Client: My target is the UPF0122 protein ACL_0348 from Acholeplasmataceae: MENLEKTEYLNTLYSFYSELLTDKQQAYYTNYYHMDLTLQEIADIFDVSRNAVHTQLKNVEQILNNFEAKLKLVETSQKRSKLLDQLESTKDLKYIDELRKLDE

The starting nanobody is: EVQLVESGGGLVQPGGSLTLSCAASGFTINTPIAAWYRQAPGKKRELVAGINQSGSTIYDDSVKGRFTISRDNAKNSVYLQMNSLRAEDTAVYYCARLPIRSLGKPGKVWGQGTLVTVSS

Modelled complex:
Amino acid sequence: MENLEKTEYLNTLYSFYSELLTDKQQAYYTNYYHMDLTLQEIADIFDVSRNAVHTQLKNVEQILNNFEAKLKLVETSQKRSKLLDQLESTKDLKYIDELRKLDE
Amino acid sequence: EVQLVESGGGLVQPGGSLTLSCAASGFTINTPIAAWYRQAPGKKRELVAGINQSGSTIYDDSVKGRFTISRDNAKNSVYLQMNSLRAEDTAVYYCARLPIRSLGKPGKVWGQGTLVTVSS
Repeated sequence: MENLEKTEYLNTLYSFYSELLTDKQQAYYTNYYHMDLTLQEIADIFDVSRNAVHTQLKNVEQILNNFEAKLKLVETSQKRSKLLDQLESTKDLKYIDELRKLDE
Repeated sequence: EVQLVESGGGLVQPGGSLTLSCAASGFTINTPIAAWYRQAPGKKRELVAGINQSGSTIYDDSVKGRFTISRDNAKNSVYLQMNSLRAEDTAVYYCARLPIRSLGKPGKVWGQGTLVTVSS
């Protein structure tokens, strides 16, 4: 359940919330999680210590989790997908009403 | 093409209040997050508040308890109620609509900005 699943979840959060991050926060995240740079490589890029990079990455992860806790875009996206599947399989128009409720 | 128009800025004394409005026009857009940003002189544009379609909100710590973001989905409008204004709140305020990353969607959509000056 560990680092791979955590990384996949963080990448999902990033895809929904990256526009709320500063350019610098985006750069820390993408260099580490998308470009697979080491903490030292990132530290060299930003001219900071490796510890500072680790702290910034932890900050970005917490900010992304806090956005989801409050805005629930990932949860809502999953609910929408499930409702669309149910509408498609059942043809029951009640699922259109449920879909509209997600935007309330 | 959506356009965002901010209004409600102006000069206000410390401790005063203003309400900013942001109207979207051009066509209906389902954007999951509407947001207010601000840019003070010599600083980068920063997030102030955000709101999702159901009304759940986030706030920068510097404005919590003083600012309230709200939206009226029927009018496709977003508001920022600013109370207990301070000199450090002086900035150009921008509204933005944040699309979900999906194929073919543009990036963040910005308004032209409205100036808020808090001064004695």

Where do they meet?

Consultant: On a largely helical surface. The nanobody's I33, L47 and I58 cover a hydrophobic patch that includes target L20, F67, L71 and L73, while its CDR3 loop reaches target S15, F16 and E19. All structures and binding effects here come from computation, not measurement. Each trial is compared with the template, the best design so far.

Client: What does I58Q do?

Consultant: It is predicted to be strongly deleterious. In CDR2, I58 lies against target L20, F67, K70 and L71, and with glutamine no reliable binding pose emerges. A polar amide probably suits this greasy patch poorly.

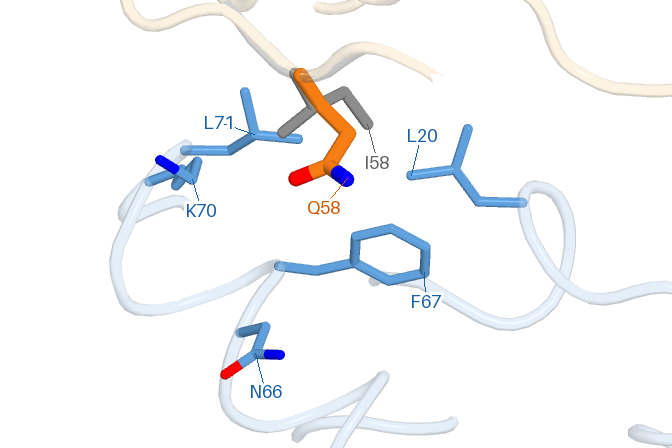
I58Q overlaid on the template's pose near target L20, F67, K70 and L71, with the old side chain gray, the new one orange and target residues blue. Here and below, any dashes link polar atoms that lie close in one sampled model; the text goes by what most predictions agree on, which may be fewer bonds.

Client: And Q53K?

Consultant: The change is predicted to be neutral. Q53 in CDR2 rests on target D103, whereas lysine only grazes it. Opposite charges could attract, but no salt bridge appears.

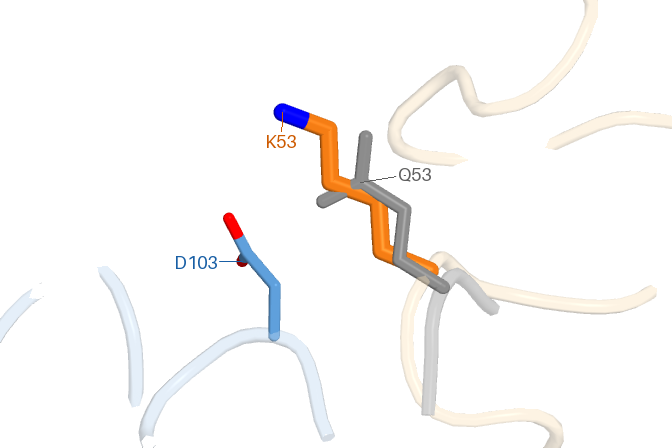
Q53K beside target D103.

Client: What about I33W in CDR1?

Consultant: That is predicted to be highly deleterious. I33 nestles among target Y17, L20, L71 and L73, and the variant cannot be placed with confidence. Tryptophan may be too bulky for that space.

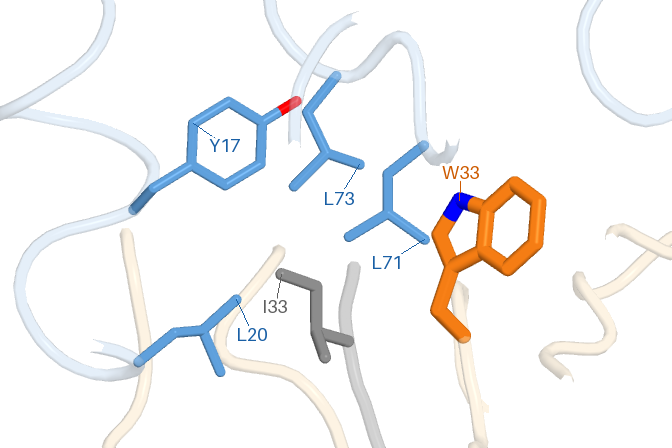
I33W among target Y17, L20, L71 and L73.

Client: How does I58F fare?

Consultant: It is predicted to be strongly deleterious. Isoleucine's fit against target L20, F67, K70 and L71 gives way to an uncertain pose, so hydrophobicity alone seems insufficient here.

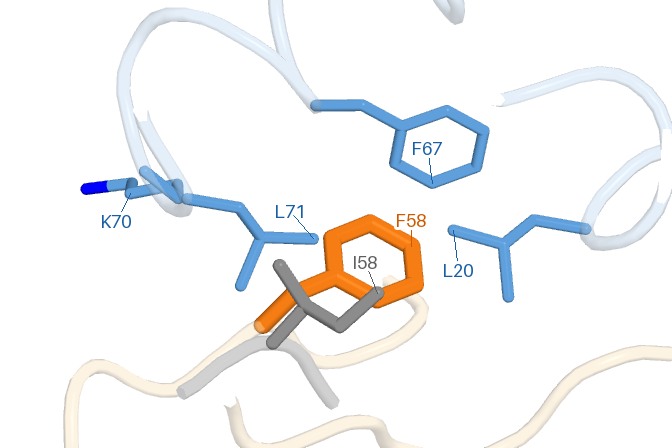
I58F with target L20, F67, K70 and L71.

Client: And N52Y?

Consultant: A large deleterious effect is predicted. N52 in CDR2 hydrogen-bonds to the backbone of target L71, and tyrosine yields no dependable complex. Its long ring probably cannot put a donor where the short amide does.

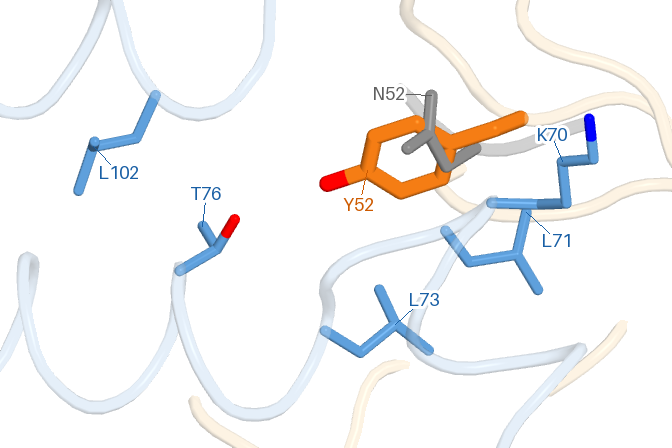
N52Y near target K70, L71 and L73.

Client: Suppose N52F comes with K108L?

Consultant: The pair is predicted to be severely deleterious, leaving no convincing pose. Neither new side chain can replace the polar contacts: N52's bond to target L71, or the salt bridge and backbone hydrogen bond that K108 in CDR3 makes with target E19. This trial cannot apportion the blame.

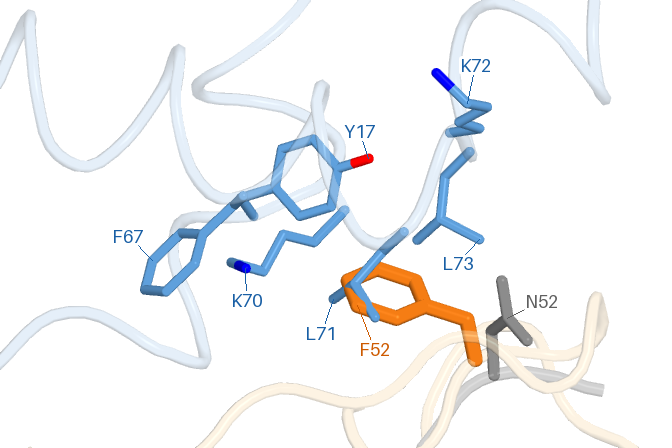
N52F overlaid on the template's pose near target F67, L71 and L73.

Client: What does T57D do?

Consultant: It is predicted to be neutral. Both threonine and aspartate merely brush target K70 and L71 from this CDR2 position, and the added charge forms no salt bridge with that lysine.

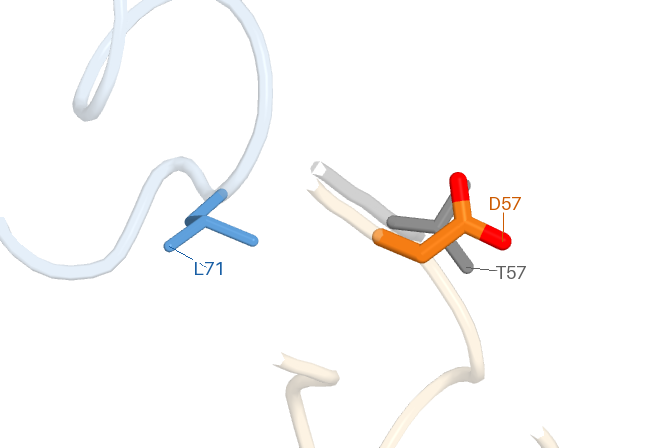
T57D beside target L71.

Client: And R101L in CDR3?

Consultant: Here too the prediction is neutral. Arginine leans on target S15, while leucine finds no lasting partner, which suggests the contact is worth little.

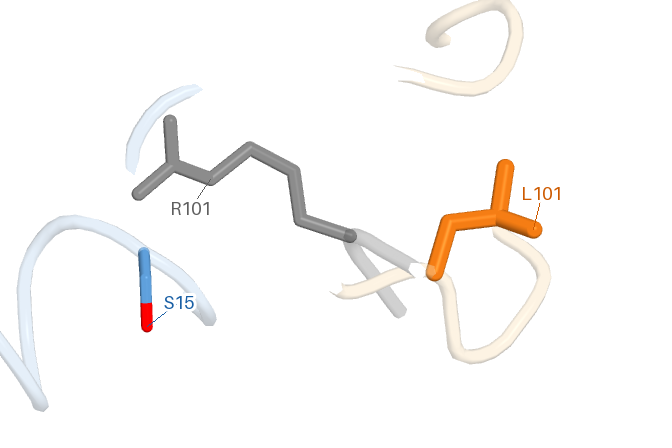
R101L beside target S15.

Client: What about T57A?

Consultant: This is predicted to be beneficial, and it enters the template. Alanine, like threonine, only skims target K70 and L71, so the contacts do not explain the gain.

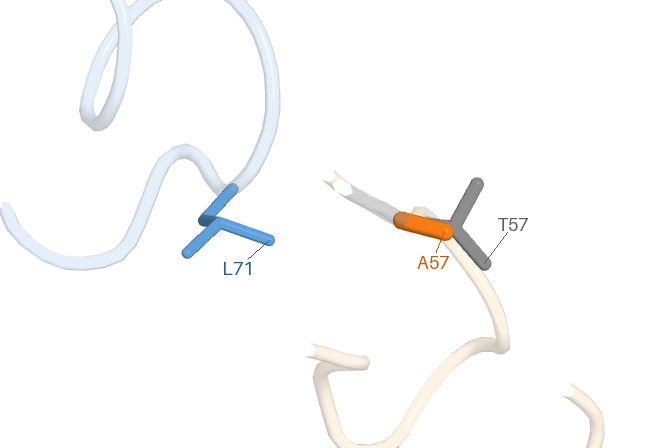
T57A beside target L71.

Client: How do P32M and I100F do together?

Consultant: They are predicted to be deleterious. In CDR1, P32 sits against target L73, but methionine holds no steady contact. In CDR3, I100 meets target F16, whereas phenylalanine meets L73 instead. The nanobody's R101 picks up F16, and its I33 loses target L20. The larger side chains may unsettle the fit, though neither change is isolated.

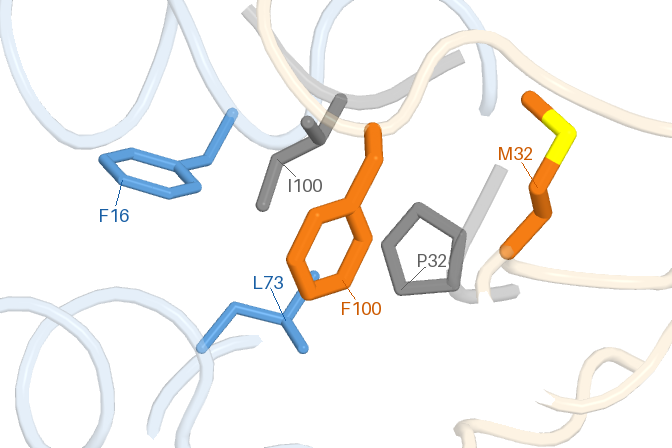
P32M and I100F with target F16 and L73.

Client: And L98I?

Consultant: The prediction is beneficial, so the template now carries T57A and L98I. Either side chain at this CDR3 position touches target E19 and L20. Elsewhere, the nanobody's I33 loses target Y17 and L20, and framework Y37 loses its hydrogen bond to the E19 backbone. Branching nearer the main chain may suit the loop, but the contacts themselves do not account for the improvement.

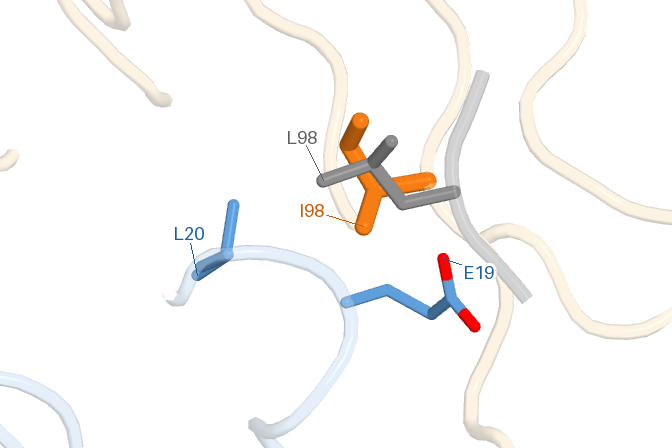
L98I against target E19 and L20.

Client: What happens with I58W plus I98V?

Consultant: Together they are predicted to be beneficial, and both join the template. W58 keeps isoleucine's contacts with target F67, K70 and L71 and adds N66. The smaller V98 still meets target E19 and L20, and the nanobody's framework L47 gains F67. The broad indole plausibly covers more of the helix. Yet phenylalanine at 58 fares badly in the starting design, so tryptophan's particular shape or the changes at 57 and 98 may matter. Neither change earns the credit alone.

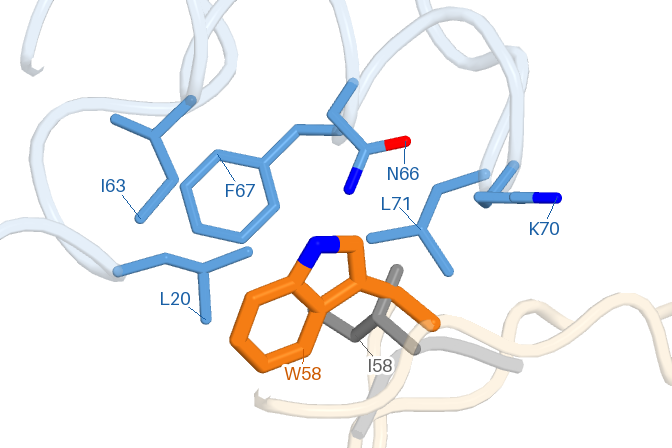
I58W with target N66, F67, K70 and L71.

Client: What about N52F by itself?

Consultant: It is predicted to be strongly deleterious. Phenylalanine's side chain cannot hydrogen-bond to the backbone of target L71, and no trustworthy pose remains. As with tyrosine, the cause could be the lost bond, the added bulk or both.

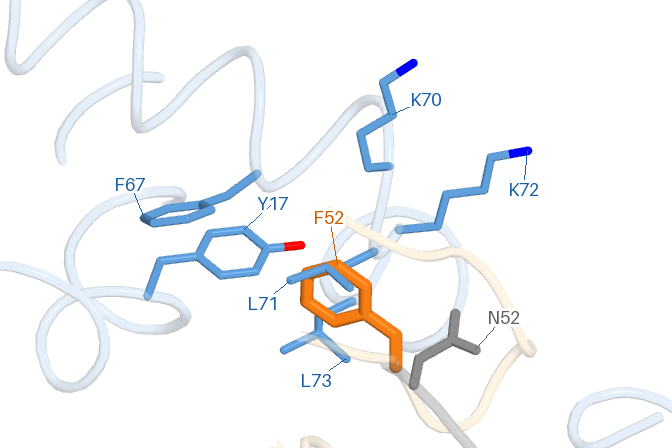
N52F superimposed on the template's pose near target K70, L71 and L73.

Client: And going back with A57T?

Consultant: That is predicted to be neutral, so alanine stays. Both residues hardly reach target K70 and L71. Alanine's earlier advantage apparently depends on the surrounding sequence, which now includes W58 next door.

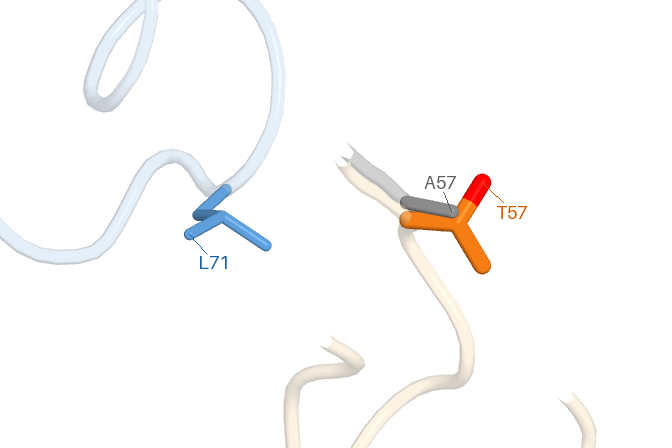
A57T beside target L71.

Client: How about P99Y with K108H?

Consultant: This CDR3 pair is predicted to be highly deleterious. P99 rests against target E19, and K108 holds the same residue through a salt bridge and a backbone hydrogen bond. The variant has no reliable pose. Histidine is shorter than lysine and mostly uncharged, and replacing proline may reshape the loop, so either could be responsible.

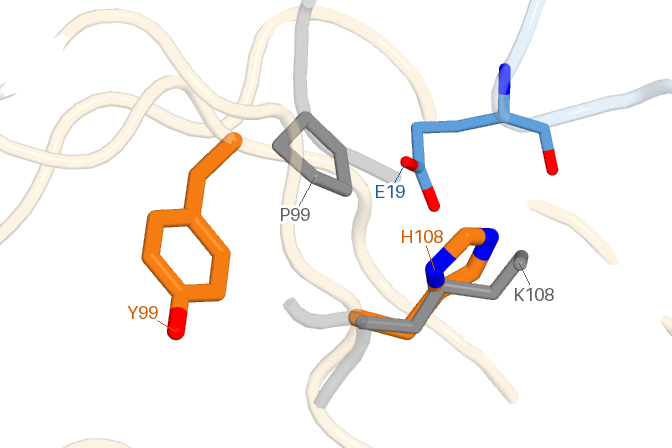
P99Y and K108H overlaid on the template's pose at target E19.

Client: What does K105R do?

Consultant: A neutral effect is predicted. Neither lysine nor arginine at this CDR3 position keeps a steady hold on the target.

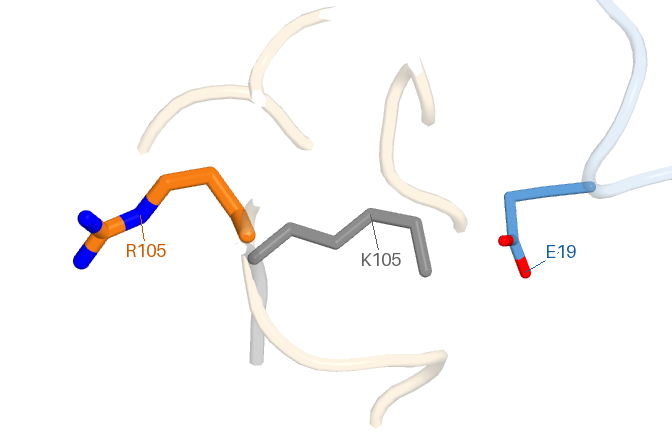
K105R shown with target E19.

Client: And reversing the charge with K105E?

Consultant: That is also predicted to be neutral. Position 105 still has no stable partner. Contacts appear elsewhere, without a net gain: the nanobody's Q53 meets target D103, its R101 meets E19, and its S102 hydrogen-bonds to the backbone of S15.

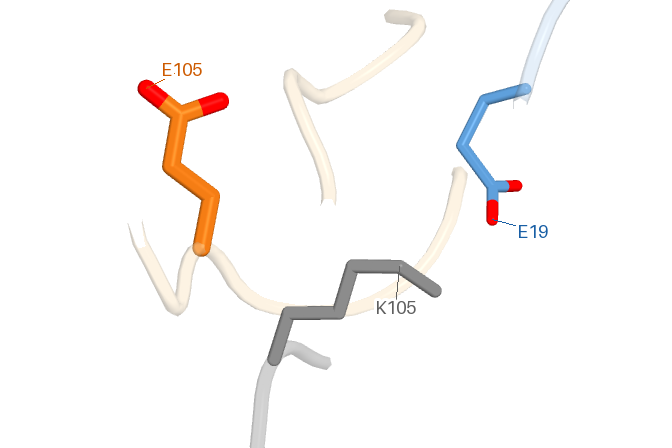
K105E shown with target E19.

Client: What about S56A?

Consultant: It is predicted to be neutral. Serine and alanine both make only glancing contact with target K70 and L71, so this CDR2 hydroxyl seems dispensable.

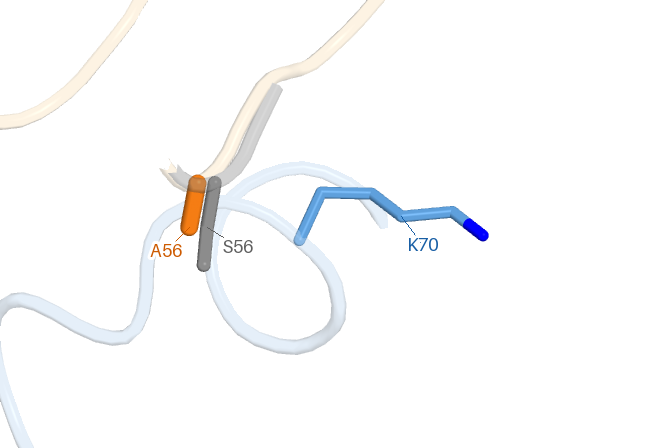
S56A beside target K70.

Client: Which design comes out best overall?

Consultant: The one carrying T57A, I58W and L98V relative to the start. It is predicted to be far better than the starting nanobody, and its interface is modelled with confidence.

Its sequence is: EVQLVESGGGLVQPGGSLTLSCAASGFTINTPIAAWYRQAPGKKRELVAGINQSGSAWYDDSVKGRFTISRDNAKNSVYLQMNSLRAEDTAVYYCARVPIRSLGKPGKVWGQGTLVTVSS

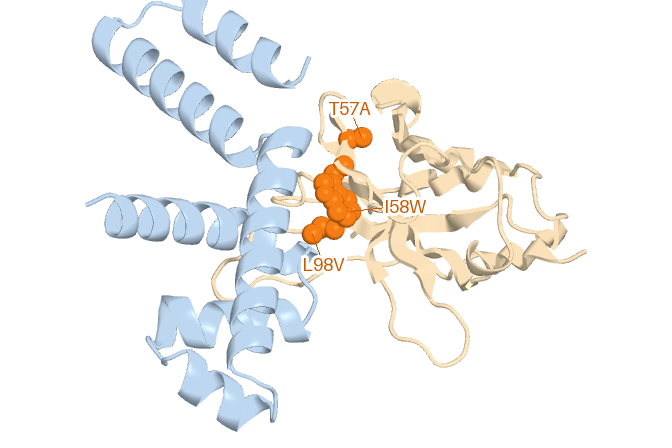
The whole final complex, with the target pale blue, the nanobody pale orange and side chains that differ from the start as orange spheres.

Client: So what does this target want from a binder?

Consultant: The predictions favor well-fitted hydrophobic side chains supported by two polar anchors. On the nanobody, P32 and I33 cover target L73, with I33 also on L71. L47 meets target L20 and F67, and I100 meets F16. Tryptophan at 58, spanning target N66, F67, K70 and L71, is favored in combination with a compact, branched valine at 98 against E19 and L20. The anchors are the small amide of N52, bonded to the backbone of target L71, and the long, positive K108, paired with target E19 alongside the nanobody's P99.

They disfavor aromatic rings at 52, tryptophan at 33 and, at least in the starting design, glutamine or phenylalanine at 58. They also disfavor P32M with I100F, and both pairs that replace K108, although that lysine is never changed alone. Positions 53, 56, 101 and 105 tolerate the changes tried, and alanine at 57 helps in only one setting. Altering charge at these marginal positions brings no predicted gain in binding.